Mutating a minibinder against a Cro/CI family regulator

The starting design is a 94-residue minibinder that sits along the C-terminal segment of its target, a Cro/CI family transcriptional regulator from Pseudomonadota. All structures and effects described here are computed predictions, plausible but untested by experiment.

Target sequence: MRSSLEAISEACRIVGGQAALSRNLGISSPTVNQWTTGIRQIPAERCPAIEKATGGAVTCEELRPDIDWAYLRGAAMRKLNVTASNL

Starting binder sequence: SNIMTKEDLKKQKVIKDTVSDEKDDILEDADKANGGKPASNKLLAKGFKAFIEKELGSLAEILGAKVGKDSITFYLLIKKSPNKATFALTITIN

The two are predicted to dock like this:
């Protein structure tokens, strides 16, 4: 598995550069540059949009390997229904 | 036989609606108590049990609980019920 810095750099390459990724995400180019240099950690909430922008070639798990993505995916999918029944 | 009066049915509906209205907050609190990770169904059941006892204890008594893979069921006795009416409250987890 490539490093987080390698992953974000590859994401930029796939989408056509740092400016292209910044436009895709609706954020400033300096912010994306700070991710690629390691000055700023990639926010967890941005990772799904980056993965989507690369067509899945760069994953959330690569961008932020410290985050339990399996947990977040499972928690977001649980639905509860409450019913009452006579016995 | 489990014969429910009109008042028993009203209490059943209040209990079901109240738990349904709070289900997502109860789930969130259980996950928080589990270090921010998805709570086991056993831990989730503890959250529902505590809520029912605290907020609905005047309406019902918990006779038992069953914790399954896809559901949690509480067996409830309706308080002040002439026929000692009981019902099952099921939280289905998908």
């Amino acid at each position: 598995m490539r490093s987080s810095l390698e992953a974000i750099s590859e994401a930029c390459r796939i989408v056509g550069g740092q400016a292209a990724l910044s436009r895709n995400l609706g954020i400033s180019s300096p912010t994306v540059n700070q991710w690629t240099t390691g000055i700023r950690q990639i926010p967890a909430e941005r990772c799904p949009a980056i993965e989507k922008a690369t067509g899945g070639a760069v994953t959330c798990e690569e961008l932020r390997p410290d985050i339990d993505w399996a947990y977040l995916r499972g928690a977001a999918m649980r639905k509860l229904n409450v019913t009452a029944s006579n016995l | 036989s489990n014969i429910m009066t009109k008042e028993d049915l009203k209490k059943q509906k209040v209990i079901k609606d109240t738990v349904s209205d709070e289900k997502d907050d109860i789930l969130e609190d259980a996950d928080k108590a589990n270090g921010g990770k998805p709570a086991s169904n056993k831990l989730l059941a503890k959250g529902f049990k505590a809520f029912i006892e605290k907020e609905l204890g005047s309406l019902a008594e918990i006779l038992g609980a069953k914790v399954g893979k896809d559901s949690i069921t509480f067996y409830l006795l309706i308080k002040k019920s002439p026929n000692k009416a009981t019902f099952a409250l099921t939280i289905t987890i998908n």

The binder's third strand pairs, backbone to backbone, with target residues Lys79 to Ser85. Side chains from this strand and the binder's first helix close around target Leu80, Val82 and Ala84, while the loop after that helix reaches target Tyr71 and Arg78. Below, target residues are always identified as such, and all others belong to the binder. Each mutant is compared with its parent, the best design up to that point.

The S20D mutation, in the first helix, is predicted to be neutral for binding. Aspartate rests against target Val82 as serine does, although Lys16 loses touch with target Thr83. The position seems to accept either small polar residue, and the parent is retained.

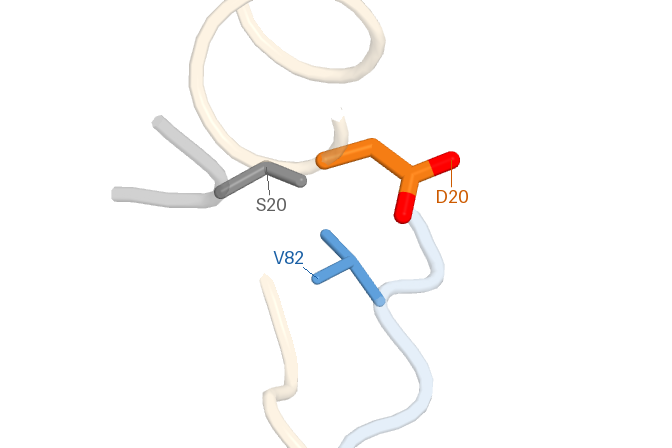
S20D beside target Val82, with the old side chain in gray, the new one in orange and the target in blue. Only one of the repeated predictions is pictured each time, with dashes for its possible hydrogen bonds; the text follows the consensus of the predictions, so the two can differ.

Compared with the parent, the K16E mutant ranks about equally for predicted binding. Lys16, in the first helix, lies across target Val82, Thr83 and Ala84. Glutamate gives up the valine contact but hydrogen-bonds to the backbone of target Ala84, which Leu89 now also touches. These small exchanges may cancel, and the mutation is not kept.

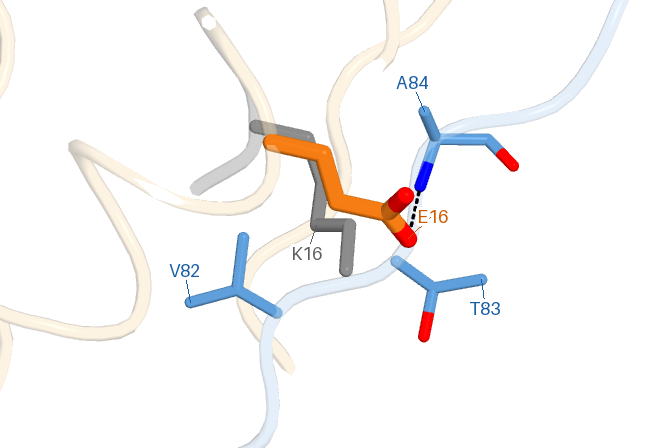
K16E with target Val82, Thr83 and Ala84.

The L27M mutant keeps its modelled affinity. Leu27, farther along the first helix, meets target Leu80, and the longer methionine also reaches target Ala75 and Arg78. Meanwhile Pro38 parts from target Tyr71. Either hydrophobic side chain appears adequate here, so the leucine stays.

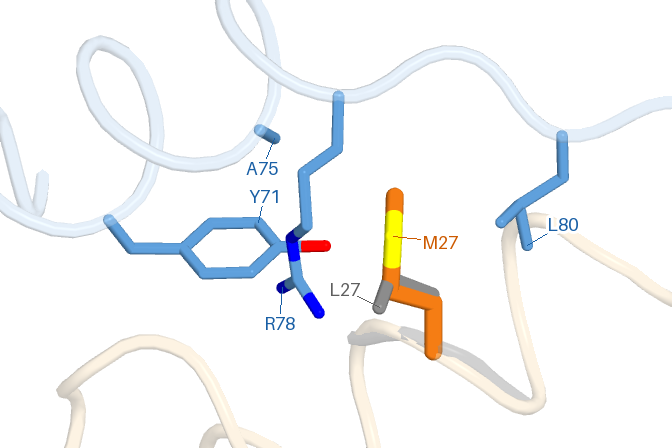
L27M with target Tyr71, Ala75, Arg78 and Leu80, the old binder overlaid on the new pose.

The A39Q/I91R pair is predicted to hurt binding severely. In the parent, the backbone of loop residue Ala39 hydrogen-bonds to target Arg78, and Ile91 of the third strand lies against target Leu80. The mutant cannot be placed reliably on the target. Forcing a charged arginine into a hydrophobic contact is a plausible cause, but its effect cannot be separated from that of the glutamine. Both are discarded.

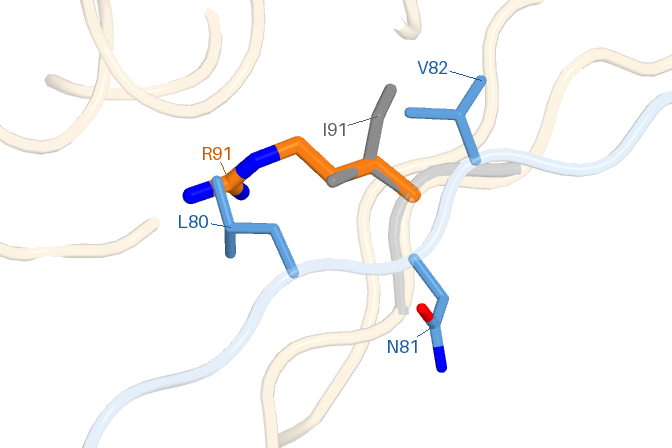
I91R overlaid on the parent's pose, with target Leu80, Asn81 and Val82.

Against the parent, the K37F mutant ranks far lower for predicted binding. Loop residue Lys37 leans on target Tyr71 and hydrogen-bonds to it through the backbone. With phenylalanine, no dependable arrangement of the complex emerges. An aromatic residue could in principle make both interactions, so the contacts do not explain the loss. Lys37 remains.

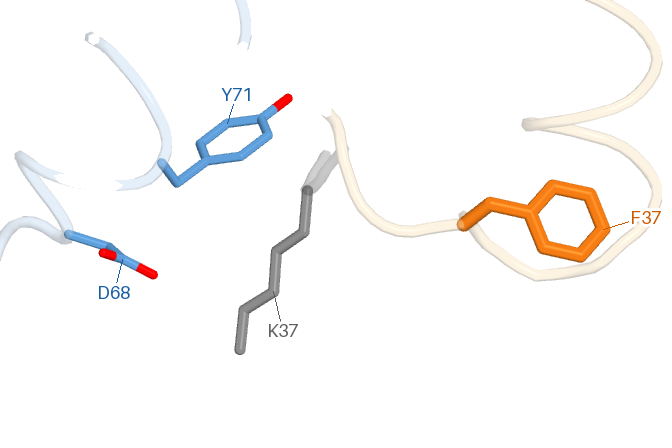
K37F overlaid on the parent's pose, with target Asp68 and Tyr71.

The L89K mutant loses much of its predicted affinity. Leu89 projects from the third strand onto target Val82, whereas the lysine mutant has no well-defined binding position. Burying an amino group means stripping water from a charge, and a valine offers nothing in return. That cost probably accounts for the result, and the parent stands.

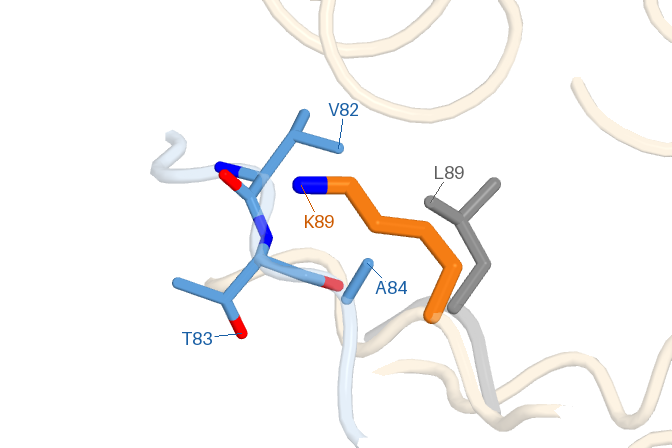
L89K overlaid on the parent's pose, with target Val82, Thr83 and Ala84.

The Q12M mutation, early in the first helix, is computed to be neutral for binding. Methionine preserves the contact with target Ala84 but lacks glutamine's hydrogen bond to target Asn86. Met4 comes to touch that asparagine, and Tyr75 leaves target Leu87. The hydrogen bond thus appears dispensable, though the mutant is not adopted.

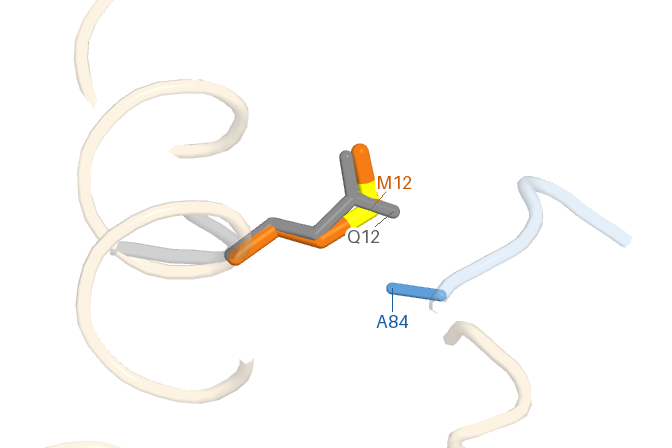
Q12M beside target Ala84, the old binder overlaid on the new pose.

Set against the parent, the S20D/D24Y/D25Y mutant ranks far higher for predicted binding. Asp24 and Asp25, in the first helix, have no lasting contact with the target. Tyr24 now lies against target Pro43, Glu45, Arg46 and Leu80, and hydrogen-bonds to the backbone of that leucine. Tyr25 rests on target Arg40 and Pro43, with hydrogen bonds to target Trp35 and the backbone of target Gln41.

Their neighbours join in. Asp20 still touches target Val82 and its backbone bonds to target Arg46, Asp21 bonds to target Ser28, and Glu22 forms a salt bridge with target Arg40. Some packing by Lys16, Pro38 and Phe48 is lost. Tyrosine combines a broad ring with a polar tip, which may suit this mixed surface on the target's helical body. Since S20D alone is neutral, the tyrosines are the likely source of the gain, although their separate shares are unknown. The triple mutant becomes the parent.

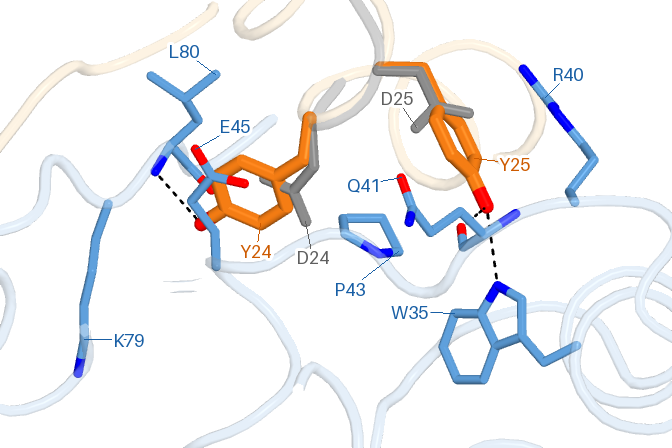
D24Y and D25Y with target Trp35, Arg40, Gln41, Pro43, Glu45, Lys79 and Leu80, the old binder overlaid on the new pose.

The Y24K/Y25K/T86Y mutant suffers a large loss of modelled affinity. Neither lysine holds on to the target, and Asp20 and Asp21 lose their hydrogen bonds to target Arg46 and Ser28. In the third strand, Tyr86 settles on target Leu87, which threonine only grazes, and Phe48 regains target Leu80. These additions apparently cannot replace the network around the two rings, and the mutant is dropped.

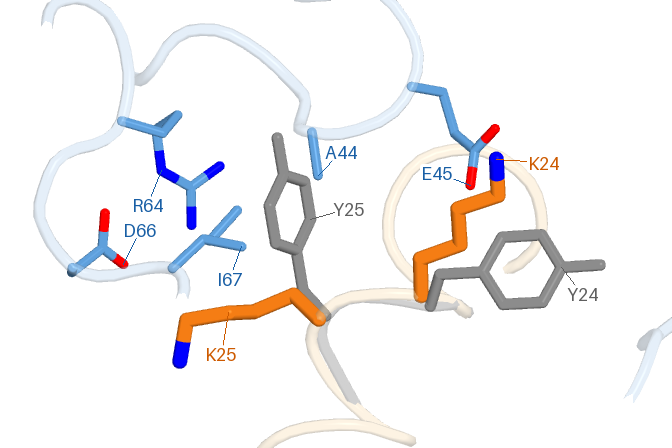
Y24K and Y25K with target Ala44, Glu45, Arg64, Asp66 and Ile67, the old binder overlaid on the new pose.

The K23V mutation is predicted to help binding. Lys23, in the first helix, touches target Leu80 and Val82 and hydrogen-bonds to the leucine's backbone, but it also holds a positive charge near target Arg46. Valine keeps the hydrophobic contacts while shedding both the bond and the charge. Relief of repulsion seems to be worth more than the hydrogen bond, and K23V is carried forward.

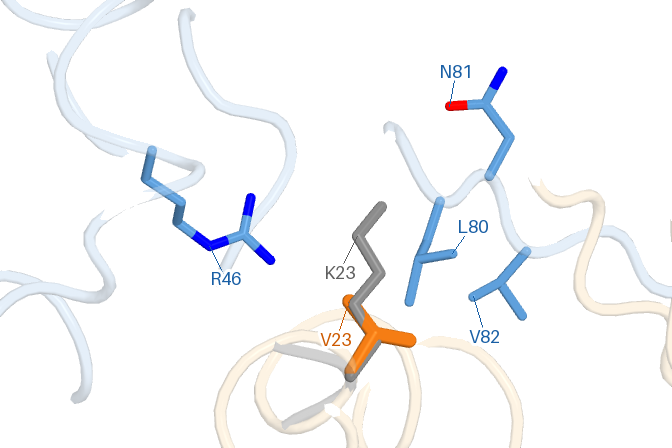
K23V with target Arg46, Leu80, Asn81 and Val82.

Relative to this new parent, the L27R mutant ranks far lower for computed binding. Leu27 by now sits among target Glu45, Arg78 and Leu80. Arginine still touches the target leucine and makes a salt bridge with target Glu45. However, Asp31 loses its own bridge to target Arg78, and Glu28 loses a hydrogen bond to the backbone of target Ala44. The new ion pair probably disturbs more than it contributes, and it is not kept.

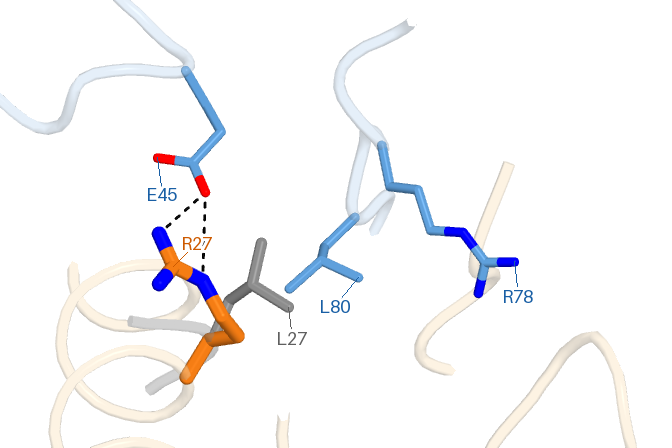
L27R with target Glu45, Arg78 and Leu80.

The L27E mutant loses a great deal of predicted affinity. No trustworthy complex is obtained, but in the parent's geometry the carboxylate would lie near target Glu45 and the nonpolar target Leu80. Both charges fare badly here, while methionine is tolerated in the starting design, which suggests that the position needs a hydrophobic side chain. Leu27 is retained.

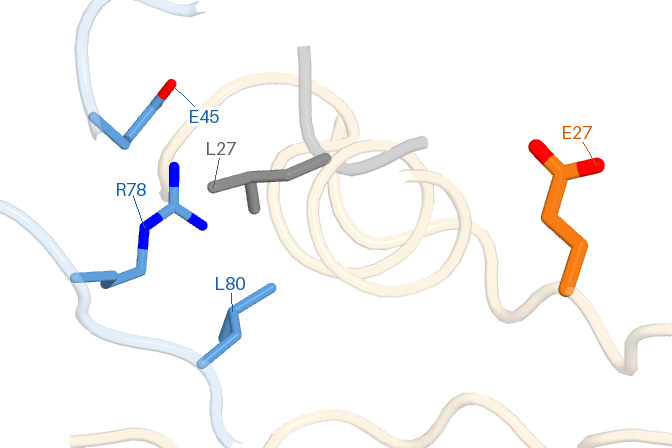
L27E overlaid on the parent's pose, with target Glu45, Arg78 and Leu80.

The Q12L/T18I pair, in the first helix, is expected to help binding. Leu12 maintains the contact with target Ala84, and as glutamine's hydrogen bond to target Asn86 disappears, Asn2 supplies another. Position 18 has no persistent target contact as either threonine or isoleucine. Given that the similar Q12M mutation is neutral, the contacts do not clearly explain the gain, and neither mutation can take the credit alone. Both pass into the parent.

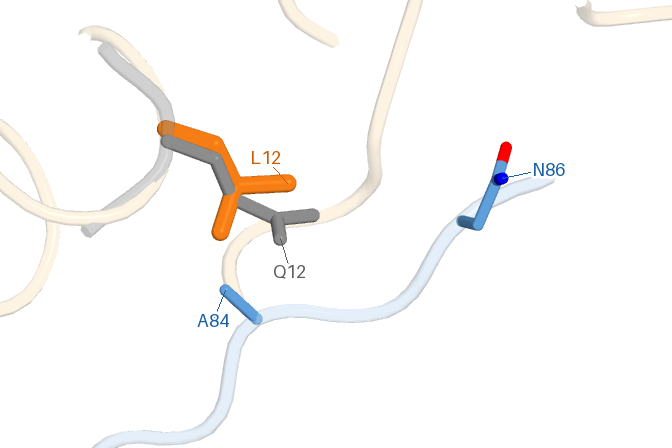
Q12L with target Ala84 and Asn86.

Compared with the parent, the F48I/I93H mutant ranks far lower for predicted binding. Phe48, in the second helix, only brushes target Leu80, and isoleucine there makes no stable contact. In the third strand, Ile93 touches target Arg78 and Leu80, whereas histidine keeps only the latter. Leu27 also parts from target Glu45, and Glu28 from target Pro43 and Ala44. Together, a smaller residue and a more polar one may loosen the cluster around target Leu80. Neither is kept.

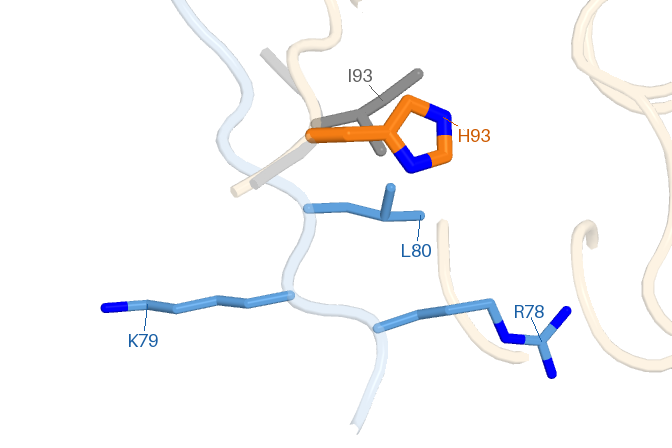
I93H with target Arg78, Lys79 and Leu80.

The E22P mutant shows a steep fall in modelled affinity. Glu22 forms a salt bridge with target Arg40, and proline offers no contact in its place. Leu27 again loses target Glu45, and Glu28 loses target Pro43 and Ala44. Proline lacks the amide hydrogen needed within a helix, so distortion of the first helix may add to the cost of the missing bridge. The parent is unchanged.

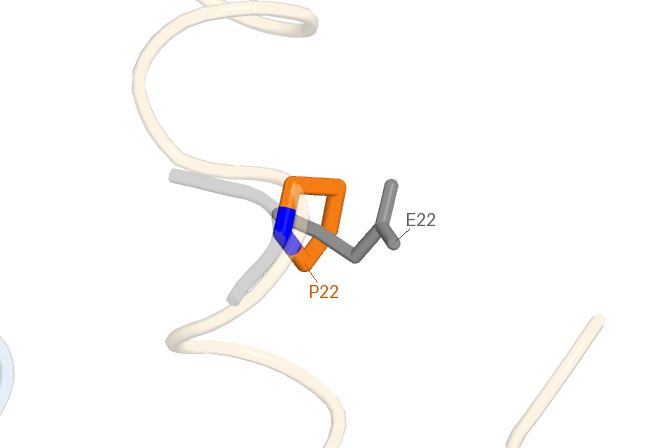
E22P, with the old binder overlaid on the new pose.

The D20L/Y24L/L89F combination is predicted to hurt binding greatly. Leu20 preserves the backbone bond to target Arg46 and adds contact with target Val82. Leu24 touches the same residues as tyrosine but cannot make its hydrogen bond to the backbone of target Leu80. Phe89 still meets target Val82, yet Met4, Leu12 and Lys16 lose target Asn86, Ala84 and Val82, respectively. The missing hydroxyl or crowding by phenylalanine could be responsible, but no mutation is isolated here. All three are set aside.

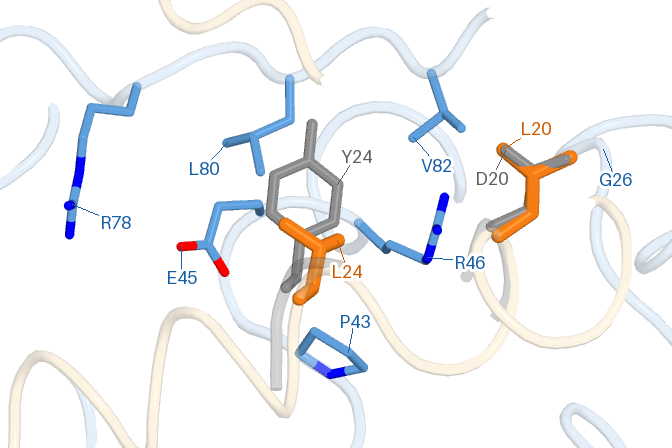
Y24L and D20L with target Gly26, Pro43, Glu45, Arg46, Arg78, Leu80 and Val82.

Against the parent, the V19E/I93V mutant ranks far lower for computed binding. Val19, in the first helix, normally covers target Val82, while Ile93 meets target Arg78 and Leu80. The mutant's placement is too uncertain for its contacts to be read. A charge beside the target valine is a likely liability, although shortening residue 93 may also contribute. Neither mutation is adopted.

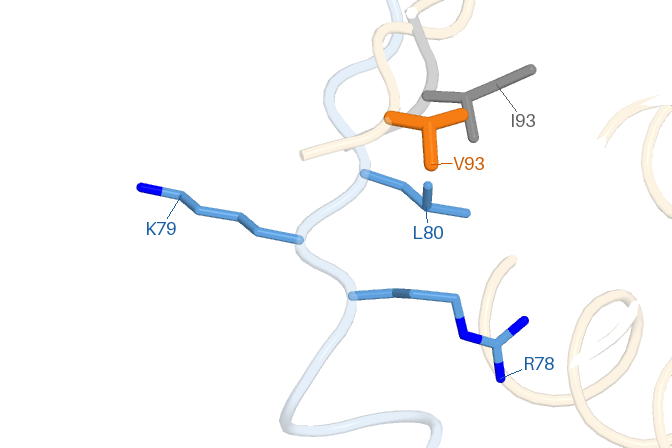
I93V with target Arg78, Lys79 and Leu80.

The best design overall is therefore Q12L/T18I/S20D/K23V/D24Y/D25Y. It ranks far above the starting design for predicted binding, and its interface is modelled with confidence.

Final binder sequence: SNIMTKEDLKKLKVIKDIVDDEVYYILEDADKANGGKPASNKLLAKGFKAFIEKELGSLAEILGAKVGKDSITFYLLIKKSPNKATFALTITIN

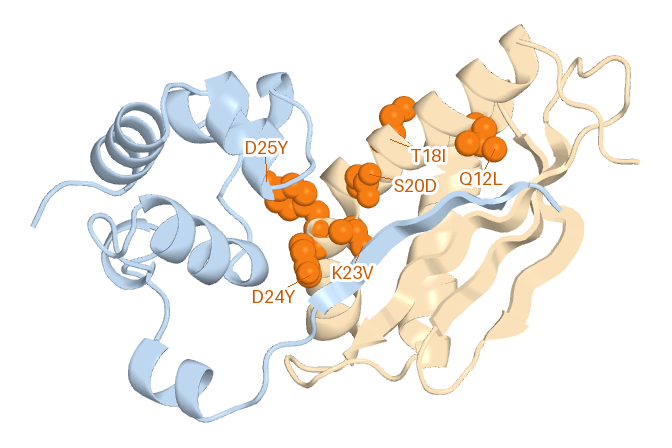
The final complex, with the target in pale blue, the binder in pale orange and the side chains that differ from the start as orange spheres.

The predictions favor a binder that holds both the target's C-terminal strand and its helical body. The strand is paired through the backbones of binder residues 88, 90, 92 and 94, and its nonpolar side chains are best covered by aliphatic ones: Val19, Val23 and Leu89 at target Val82, and Val23, Leu27, Ile91 and Ile93 at target Leu80. On the helical body, the favored arrangement has tyrosines at 24 and 25, which both pack and hydrogen-bond, supported by Asp21 at target Ser28 and Thr31 and by Glu22 at target Arg40. Positions 12, 16 and 20 appear more tolerant.

The same predictions argue against charges within the hydrophobic cover, even where a salt bridge is available, and against a positive residue near target Arg46. They also disfavor proline in the middle of the first helix, phenylalanine at loop position 37, and combinations that remove Tyr24 or both tyrosines.